A phenylalanine on a strand, with acidic residues and a helix nearby, is the landmark of this site on the HicB family antitoxin of Rossellomorea marisflavi, part of a type II toxin-antitoxin system. The binder is an antibody Fv. Every structure and effect on binding here comes from computation, not experiment.

The target sequence: MSSVIYKYYAVIEEEQEEDGSSAFIVSFPDLDNVFTDGDTLEEAVKHAWEVLVSMLWICEEDGTPFSPPSPVSTLKDRLKEGDSLVLIEVDTDKDGLE

The starting Fv: VH: EVQLQESGPSLVKPSQTLSLTCSVTGDSKTRNHWSWIRKFPGNKLEYMGYISYTDDEYYHPSLKSRISITRDTSKNQHYLQLSSVTTEDTATYYCANMFLRYWGEGTLVTVSA VL: DIVLTQSPATLSVTPGDSVSLSCRASQSVLRMLHWYQQKSHESPRLLIKYSKIRASGIPSRFSGSGSGTDFTLSINSVETEDFGMYFCQQALFGQSTFGGGTKLEIK

Co-folded model of the target and the binder:
Amino acid sequence: MSSVIYKYYAVIEEEQEEDGSSAFIVSFPDLDNVFTDGDTLEEAVKHAWEVLVSMLWICEEDGTPFSPPSPVSTLKDRLKEGDSLVLIEVDTDKDGLE
Amino acid sequence: EVQLQESGPSLVKPSQTLSLTCSVTGDSKTRNHWSWIRKFPGNKLEYMGYISYTDDEYYHPSLKSRISITRDTSKNQHYLQLSSVTTEDTATYYCANMFLRYWGEGTLVTVSA
Amino acid sequence: DIVLTQSPATLSVTPGDSVSLSCRASQSVLRMLHWYQQKSHESPRLLIKYSKIRASGIPSRFSGSGSGTDFTLSINSVETEDFGMYFCQQALFGQSTFGGGTKLEIK
Repeated sequence: MSSVIYKYYAVIEEEQEEDGSSAFIVSFPDLDNVFTDGDTLEEAVKHAWEVLVSMLWICEEDGTPFSPPSPVSTLKDRLKEGDSLVLIEVDTDKDGLE
Repeated sequence: EVQLQESGPSLVKPSQTLSLTCSVTGDSKTRNHWSWIRKFPGNKLEYMGYISYTDDEYYHPSLKSRISITRDTSKNQHYLQLSSVTTEDTATYYCANMFLRYWGEGTLVTVSA
Repeated sequence: DIVLTQSPATLSVTPGDSVSLSCRASQSVLRMLHWYQQKSHESPRLLIKYSKIRASGIPSRFSGSGSGTDFTLSINSVETEDFGMYFCQQALFGQSTFGGGTKLEIK
């Protein structure tokens, strides 16, 4: 039975821009080609949600397999000091493309 | 301040391998995403591919058999190799960083007999 | 694969005119669409990110709109420095594609 609700951890790293402002870089440890950014942490989380739901919806429609989410315990060794680990929940039936 | 600079030959003969270097300065973050883009005569842009900070690679499907992007973190450099070039590979080549926010100046590469 | 179609290919205008440039995606990309400007002999410059958000330092005469498949870049009162190429780019995955571009030129 397929789940239409997915929960993936995003890793968010803060990067200092030249003008002293911040950029927040988002990657998904379990999804190699899914990443984005934001000018604030709140924007980065919103963009993380948008890119995740879009990617997973397309994979469902195309029949393209994707990695299942890793338990948080397996991700901690891959974090650097200062990283944020954020759980992103998406529903491809409710929030998907179209 | 982040700066990118392309270097390499401006003229390459058909069937040879095009090799370019991108040198990055001013970047203090370890999670970088290094991209190559080219612009053809006629002002068409092509995203060629990237290599990530975890050495994950993506290549445009039309180039996948001929392209390699690699990096050397000790030098803050990343490299493009495009094999078996033809005159259709004549373009201005750009390196870019982190979601195409920082671009190099570009280098024109002409493929000519 | 997602295909981006930009129209028109060329737009000839007089400074002071207001214009709109179109980008259409073959599949929905939600708001994951960026706009770039490239003037002659320069590198591309990010103008609008995520459909609607002006990049740092971009004048307010530039604005973006749209979501899903149909996106518009608007330039209100074109200035002489605005002439050049304009590209849309989908950023849905780390795999990126560009539209074919619109050339904005002086009439």

Numbering runs sequentially along each chain, not by an antibody scheme. Binder residues are marked heavy or light; all others are the target's.

The first round puts alanine in place of heavy Tyr53, which grazes Ser27, and proline in place of light Tyr50, which hydrogen-bonds to Thr36 and Asp37 and rests on His47. The pair is likely detrimental to binding relative to the starting design. No reliable pose emerges, but proline cannot supply those hydrogen bonds.

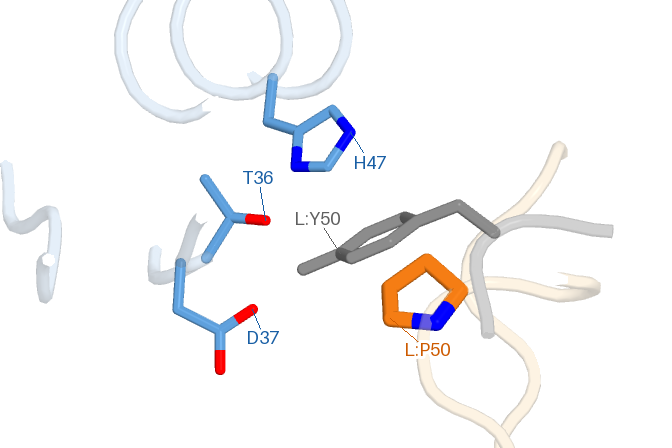
Proline in place of light Tyr50, with the old side chain gray, the new one orange and the target's Thr36, Asp37 and His47 blue. Dashes in these pictures mark polar contacts in a single prediction; the description keeps to bonds found in a majority of the models.

Next, aspartate goes in place of heavy Phe99, which lies across Ile25, Phe35, Thr36 and Asp37, and arginine in place of light Tyr50. The predicted effect on binding is negative. The pose is uncertain; plausibly, a carboxylate suits neither the hydrophobic patch nor Asp37.

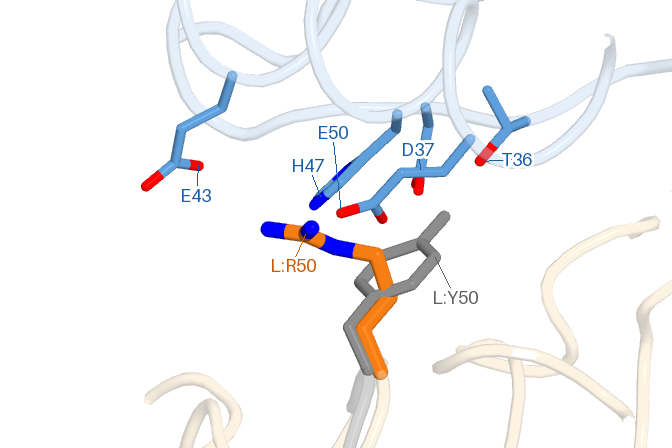
Arginine in place of light Tyr50, laid onto the earlier pose near Thr36, Asp37 and His47.

Round three puts arginine in place of heavy Tyr53, beside Ser27, and phenylalanine in place of light Leu30, which touches Ser54. The model reports an improvement, and this becomes the running best. The pose shifts: heavy Arg53 forms salt bridges with Glu13 and Asp83, light Phe30 extends to Trp57 and Gly96, and heavy His33 leaves Phe35 to hydrogen-bond with Glu13. Charge pairing and a broader ring could both contribute.

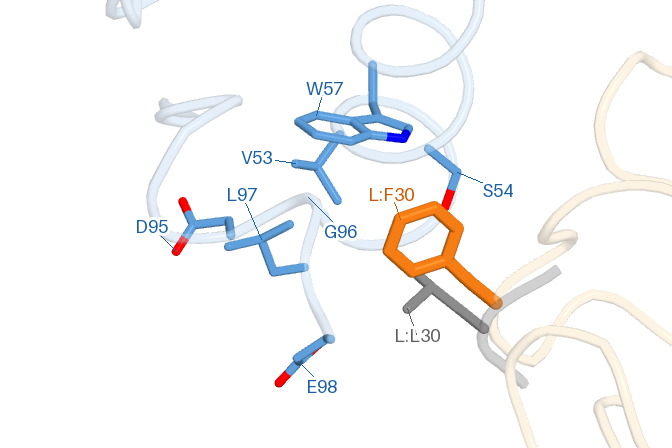
Phenylalanine in place of light Leu30, near Ser54, Trp57 and Gly96.

Round four has threonine in place of light Ile53, which brushes His47, and tyrosine in place of light Phe93, which contacts Met55 and Ile58. On this prediction binding would be about the same, so neither is kept. The threonine makes no lasting contact, and the tyrosine turns to Asn33, perhaps an even trade.

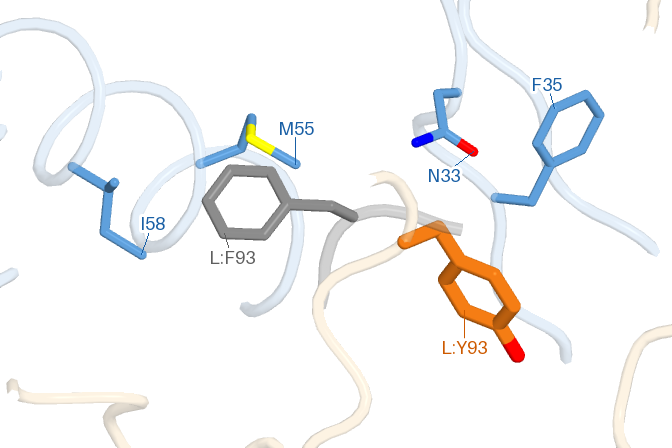
Tyrosine in place of light Phe93, among Asn33, Met55 and Ile58.

Then comes lysine in place of heavy Tyr50, which hydrogen-bonds to Asn33 and leans on Phe35, with tyrosine in place of light Arg31, which sits near Lys46 and pairs with Glu50. Together they are likely to be severely detrimental. The complex cannot be placed with confidence, though removing an aromatic contact and a salt bridge at once could account for the loss.

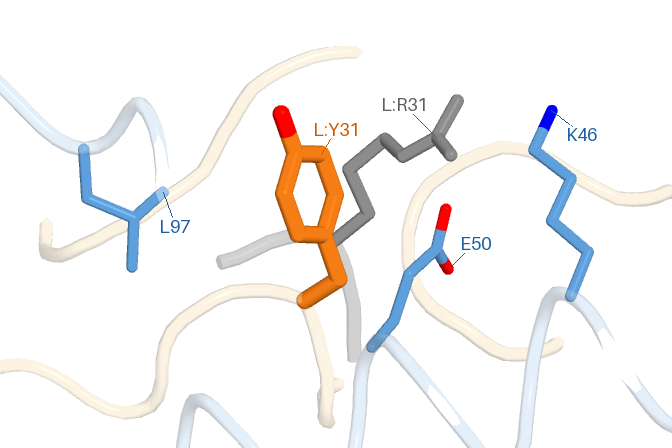
Tyrosine in place of light Arg31, near Lys46 and Glu50.

Round six puts serine in place of heavy Phe99, over the Phe35 patch, and proline in place of light Tyr50, the partner of Thr36 and Asp37. The computed effect is negative. No dependable pose results, presumably because both rings covering this strand are gone.

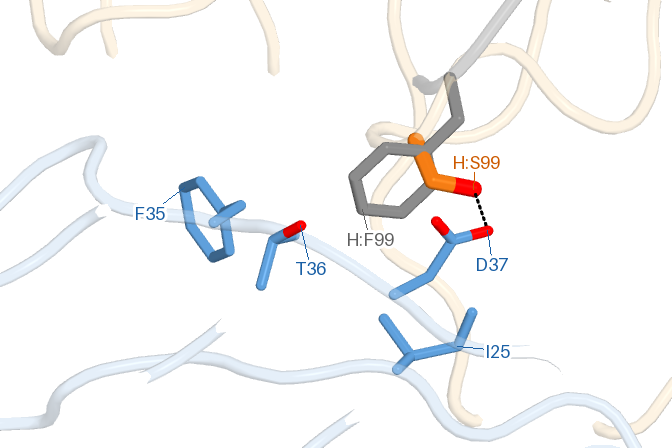
Serine in place of heavy Phe99, by Ile25, Phe35, Thr36 and Asp37.

Round seven tries asparagine in place of light Phe93, against Met55 and Ile58, and leucine in place of light Gly94, whose backbone bonds to that of Asn33. The prediction is little change, and the running best stands. The asparagine still touches Met55 and the leucine meets Asn33, so this loop tip seems accommodating.

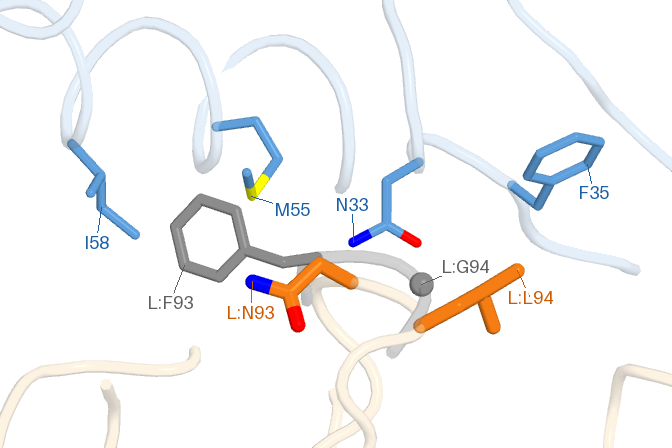
Asparagine and leucine in place of light Phe93 and Gly94, near Asn33, Met55 and Ile58.

Next is glycine in place of heavy Met98, which rests on Phe35, with threonine in place of light Phe93, by Met55 and Ile58. On this prediction binding would be weaker. The pose is unresolved. Since light position 93 has tolerated other residues, I suspect the glycine, which removes packing and may loosen heavy CDR3.

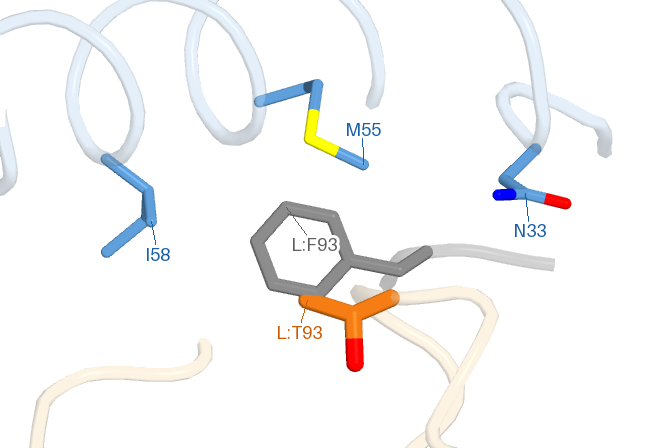
Threonine in place of light Phe93, near Asn33, Met55 and Ile58.

Round nine puts glycine in place of heavy Tyr102, which hydrogen-bonds to Glu17, and tyrosine in place of light Phe30, against Ser54, Trp57 and Gly96. This is likely detrimental relative to the running best. The glycine loses touch with the target and the tyrosine retains only Ser54, so either could be responsible.

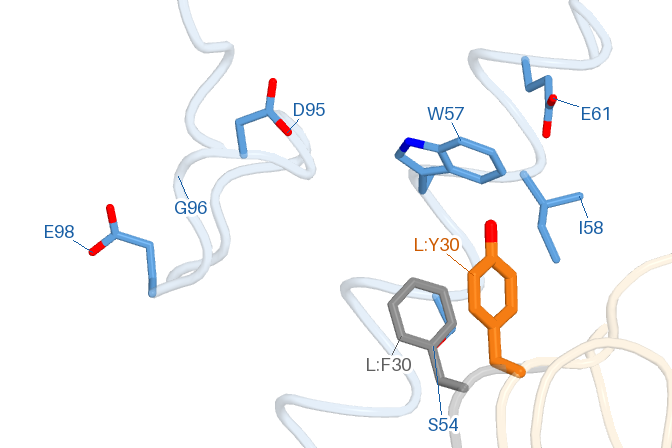
Tyrosine in place of light Phe30, near Ser54, Trp57 and Gly96.

Arginine then goes in place of both heavy Asp27, which skims Glu18, and heavy Tyr102, bonded to Glu17. The modelled effect is negative. The arginines only graze Gln16 and Glu18, respectively, and heavy His33 loses its bond to Glu13. Positive charge near an acidic stretch apparently achieves little without a salt bridge.

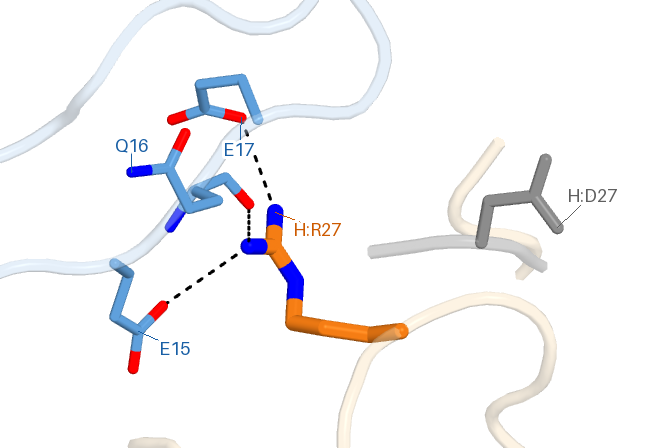
Arginine in place of heavy Asp27, near Glu15, Gln16 and Glu17, with the old binder laid onto the new pose.

Round eleven has valine in place of heavy Lys29, which lies against Gln16, and tyrosine in place of light Phe30, on Ser54, Trp57 and Gly96. The model reports a regression. The pose moves, the valine has no steady partner, and the tyrosine keeps Ser54 and Trp57 but not Gly96. Its hydroxyl may fit poorly, though it is never tested alone.

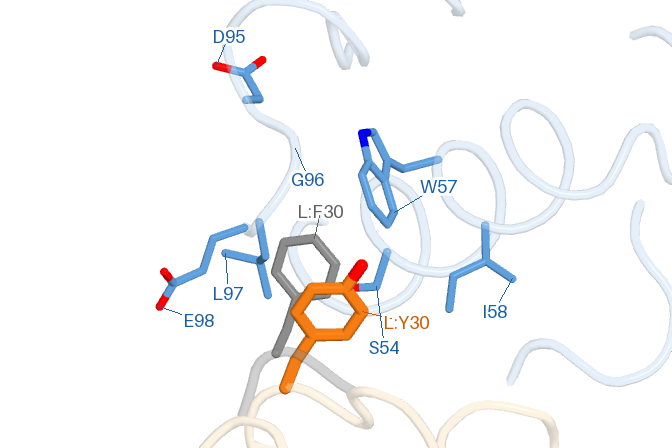
Tyrosine in place of light Phe30, beside Ser54, Trp57 and Gly96.

Round twelve puts arginine in place of heavy Thr30 and tyrosine in place of heavy Thr54, residues in glancing contact with Glu15 and Lys80, respectively. On this prediction binding would be hardly different, and the pair is dropped. The arginine finds no partner, while the tyrosine lies on Lys80 and hydrogen-bonds to Asp83. The contacts do not explain the lack of gain.

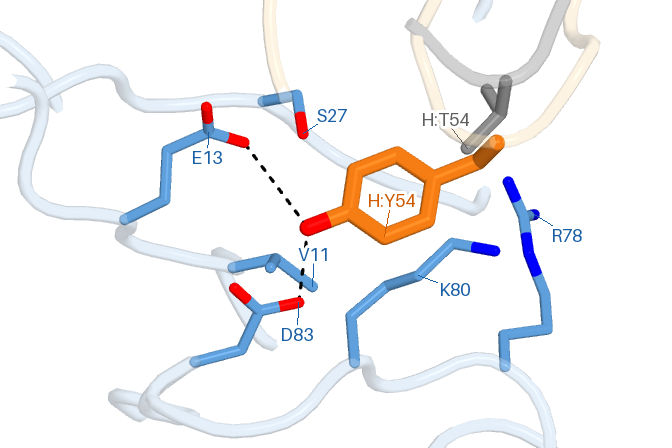
Tyrosine in place of heavy Thr54, near Lys80 and Asp83.

Next, histidine goes in place of light Met32, which contacts Glu50 and Val51, and serine in place of light Ala91, at the fringe of Phe35. The pair is likely to be highly beneficial, and is carried forward. The histidine packs against His47 and Glu50 and hydrogen-bonds to the latter, while the serine stays marginal. Light Phe30 moves from Ser54 and Gly96 to Glu50, and light Leu92 gains Val51. A polar ring plausibly suits this helix face better than methionine, though the serine's share is unknown.

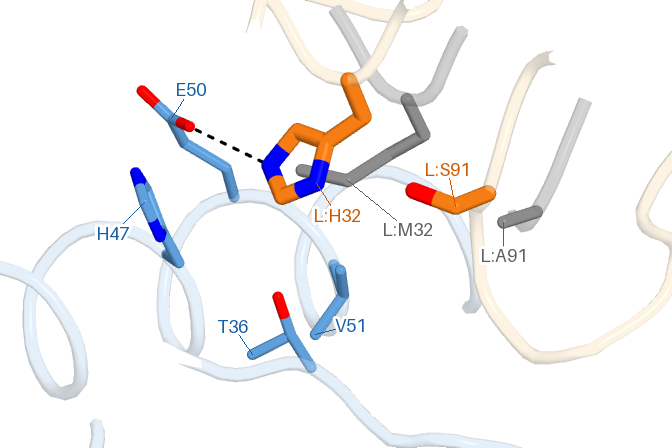
Histidine and serine in place of light Met32 and Ala91, near His47, Glu50 and Val51.

Round fourteen brings lysine in place of heavy Arg31, by now salt-bridged to Glu15 and Glu17, and aspartate in place of heavy Tyr58, which touches Asn33. The predicted effect is positive, giving a new running best. The lysine lies along Glu15 and hydrogen-bonds to the Gln16 backbone, the aspartate keeps Asn33, and heavy Arg101 switches from Glu17 to Asp37. With salt bridges given up, the gain may reflect a better fit against the backbone.

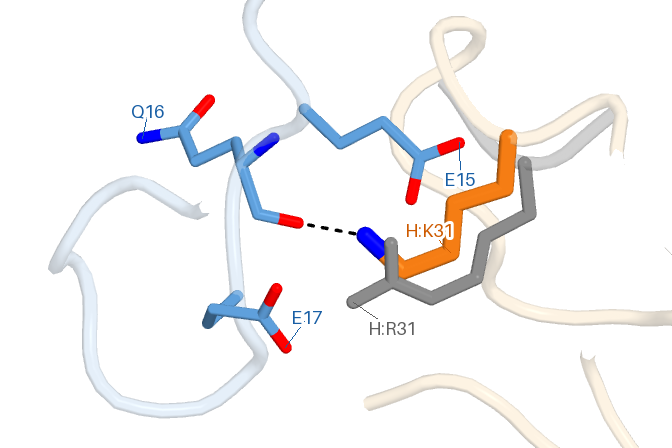
Lysine in place of heavy Arg31, beside Glu15, Gln16 and Glu17.

Glycine then goes in place of both heavy Asn32, just touching Glu15, and heavy Met98, on Phe35. The model reports a step back from the running best. Neither glycine holds a contact, and heavy Thr30 and Lys31 lose their bonds to the Gln16 backbone, perhaps because the loops become too flexible.

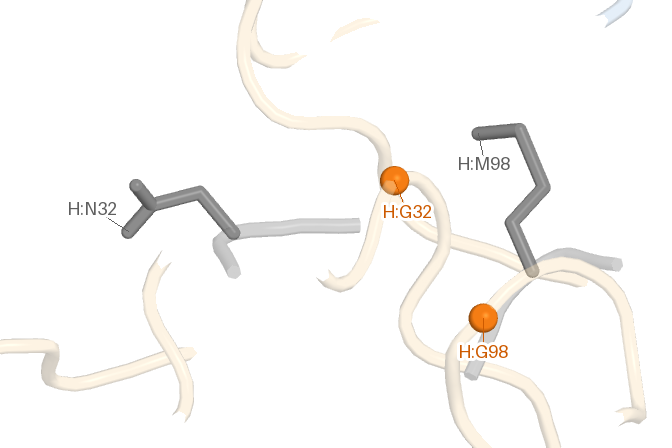
Glycine in place of heavy Met98 and Asn32, with the old binder laid onto the new pose and no target residue close enough to draw.

Round sixteen puts lysine in place of heavy Asp56 and arginine in place of light Ser96, neither of which steadily touches the target. On this prediction binding would be weaker. The lysine pairs with Asp32 and bonds to the backbone of Phe28 and Pro29, and the arginine reaches Phe35. However, heavy Tyr50 loses Asn33 and heavy Ser52 loses Phe35, so the new contacts seem to displace more useful ones.

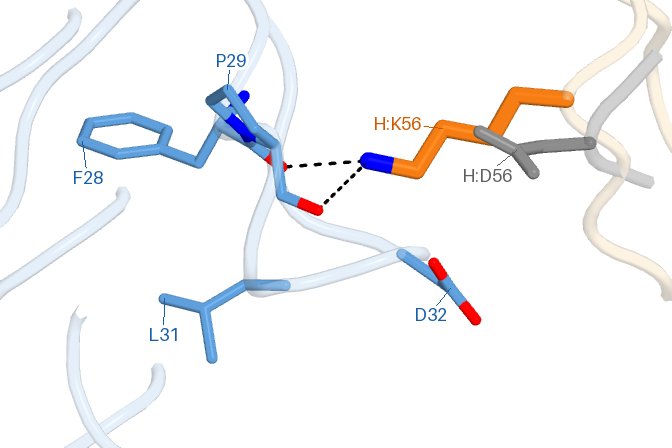
Lysine in place of heavy Asp56, near Phe28, Pro29 and Asp32.

Round seventeen has glycine in place of heavy Asn32, at the edge of Glu15, and tyrosine back in place of heavy Asp58, against Asn33. This is likely detrimental. The tyrosine keeps Asn33, but the glycine makes no contact and the Gln16 backbone bonds again disappear, suggesting that heavy Asn32 helps shape its loop.

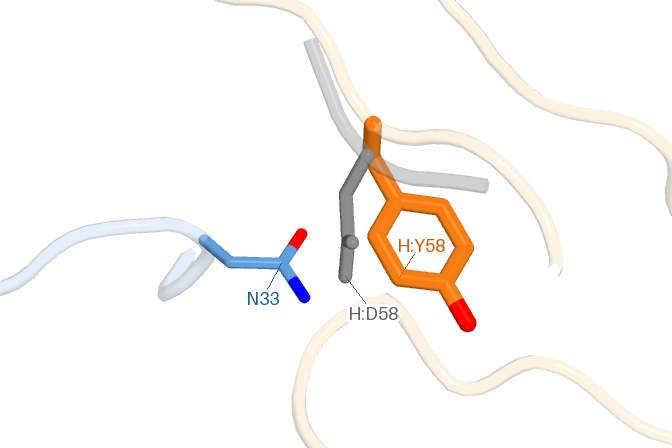
Tyrosine in place of heavy Asp58, beside Asn33.

Round eighteen puts lysine in place of heavy Asp56, which has no regular partner, and serine in place of heavy Phe99, spanning Ile25, Phe35, Thr36 and Asp37. The computed effect is negative. The lysine again pairs with Asp32 as heavy Tyr50 loses Asn33, and the serine merely brushes Asp37, probably too small to cover the patch.

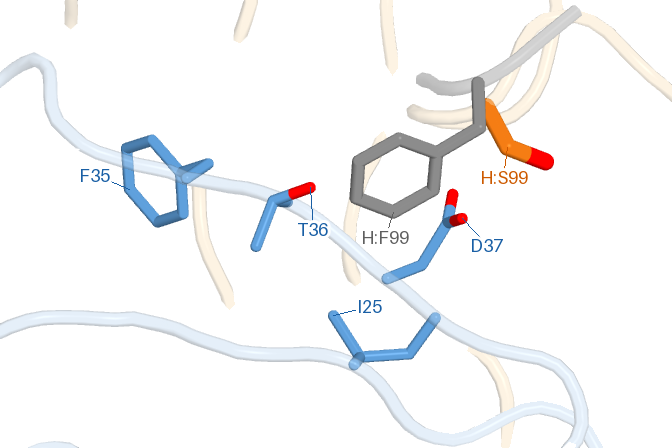
Serine in place of heavy Phe99, near Ile25, Phe35, Thr36 and Asp37.

The overall best is the design from round fourteen, carrying heavy Lys31, Arg53 and Asp58 and light Phe30, His32 and Ser91. It has a confidently modelled interface and is predicted to bind far better than the start.

Its sequence: VH: EVQLQESGPSLVKPSQTLSLTCSVTGDSKTKNHWSWIRKFPGNKLEYMGYISRTDDEDYHPSLKSRISITRDTSKNQHYLQLSSVTTEDTATYYCANMFLRYWGEGTLVTVSA VL: DIVLTQSPATLSVTPGDSVSLSCRASQSVFRHLHWYQQKSHESPRLLIKYSKIRASGIPSRFSGSGSGTDFTLSINSVETEDFGMYFCQQSLFGQSTFGGGTKLEIK

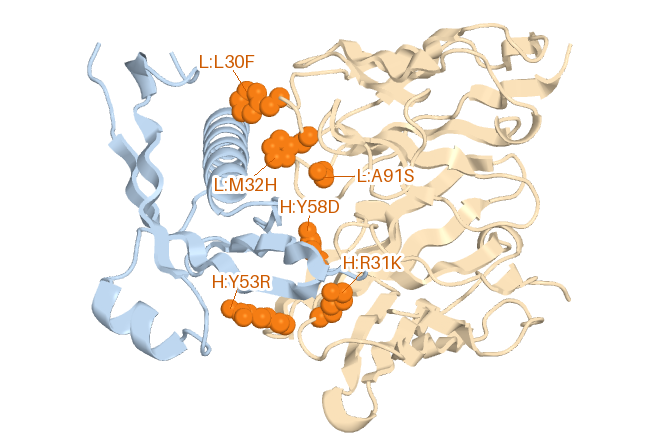
The final complex, with the target pale blue, the binder pale orange and side chains that differ from the start as orange spheres.

Substitutions came in pairs, so individual preferences remain inferences. The predictions favor large hydrophobic side chains around Phe35, supplied by heavy Tyr50, Met98 and Phe99, with light Tyr50 hydrogen-bonding to Thr36 and Asp37. On the helix they favor phenylalanine at light 30, arginine at light 31 and a hydrogen-bonding histidine at light 32, all converging on Glu50. On the acidic side they favor heavy Arg53 bridging Glu13 and Asp83, heavy Lys31 reaching the Gln16 backbone, and heavy Tyr102 bonded to Glu17. Light 93 and 94 appear more forgiving. The same predictions argue against shrinking or charging the central aromatics, glycine at heavy 32 or 98, tyrosine at light 30, and added positive charges that find no partner or disturb the hold on Asn33.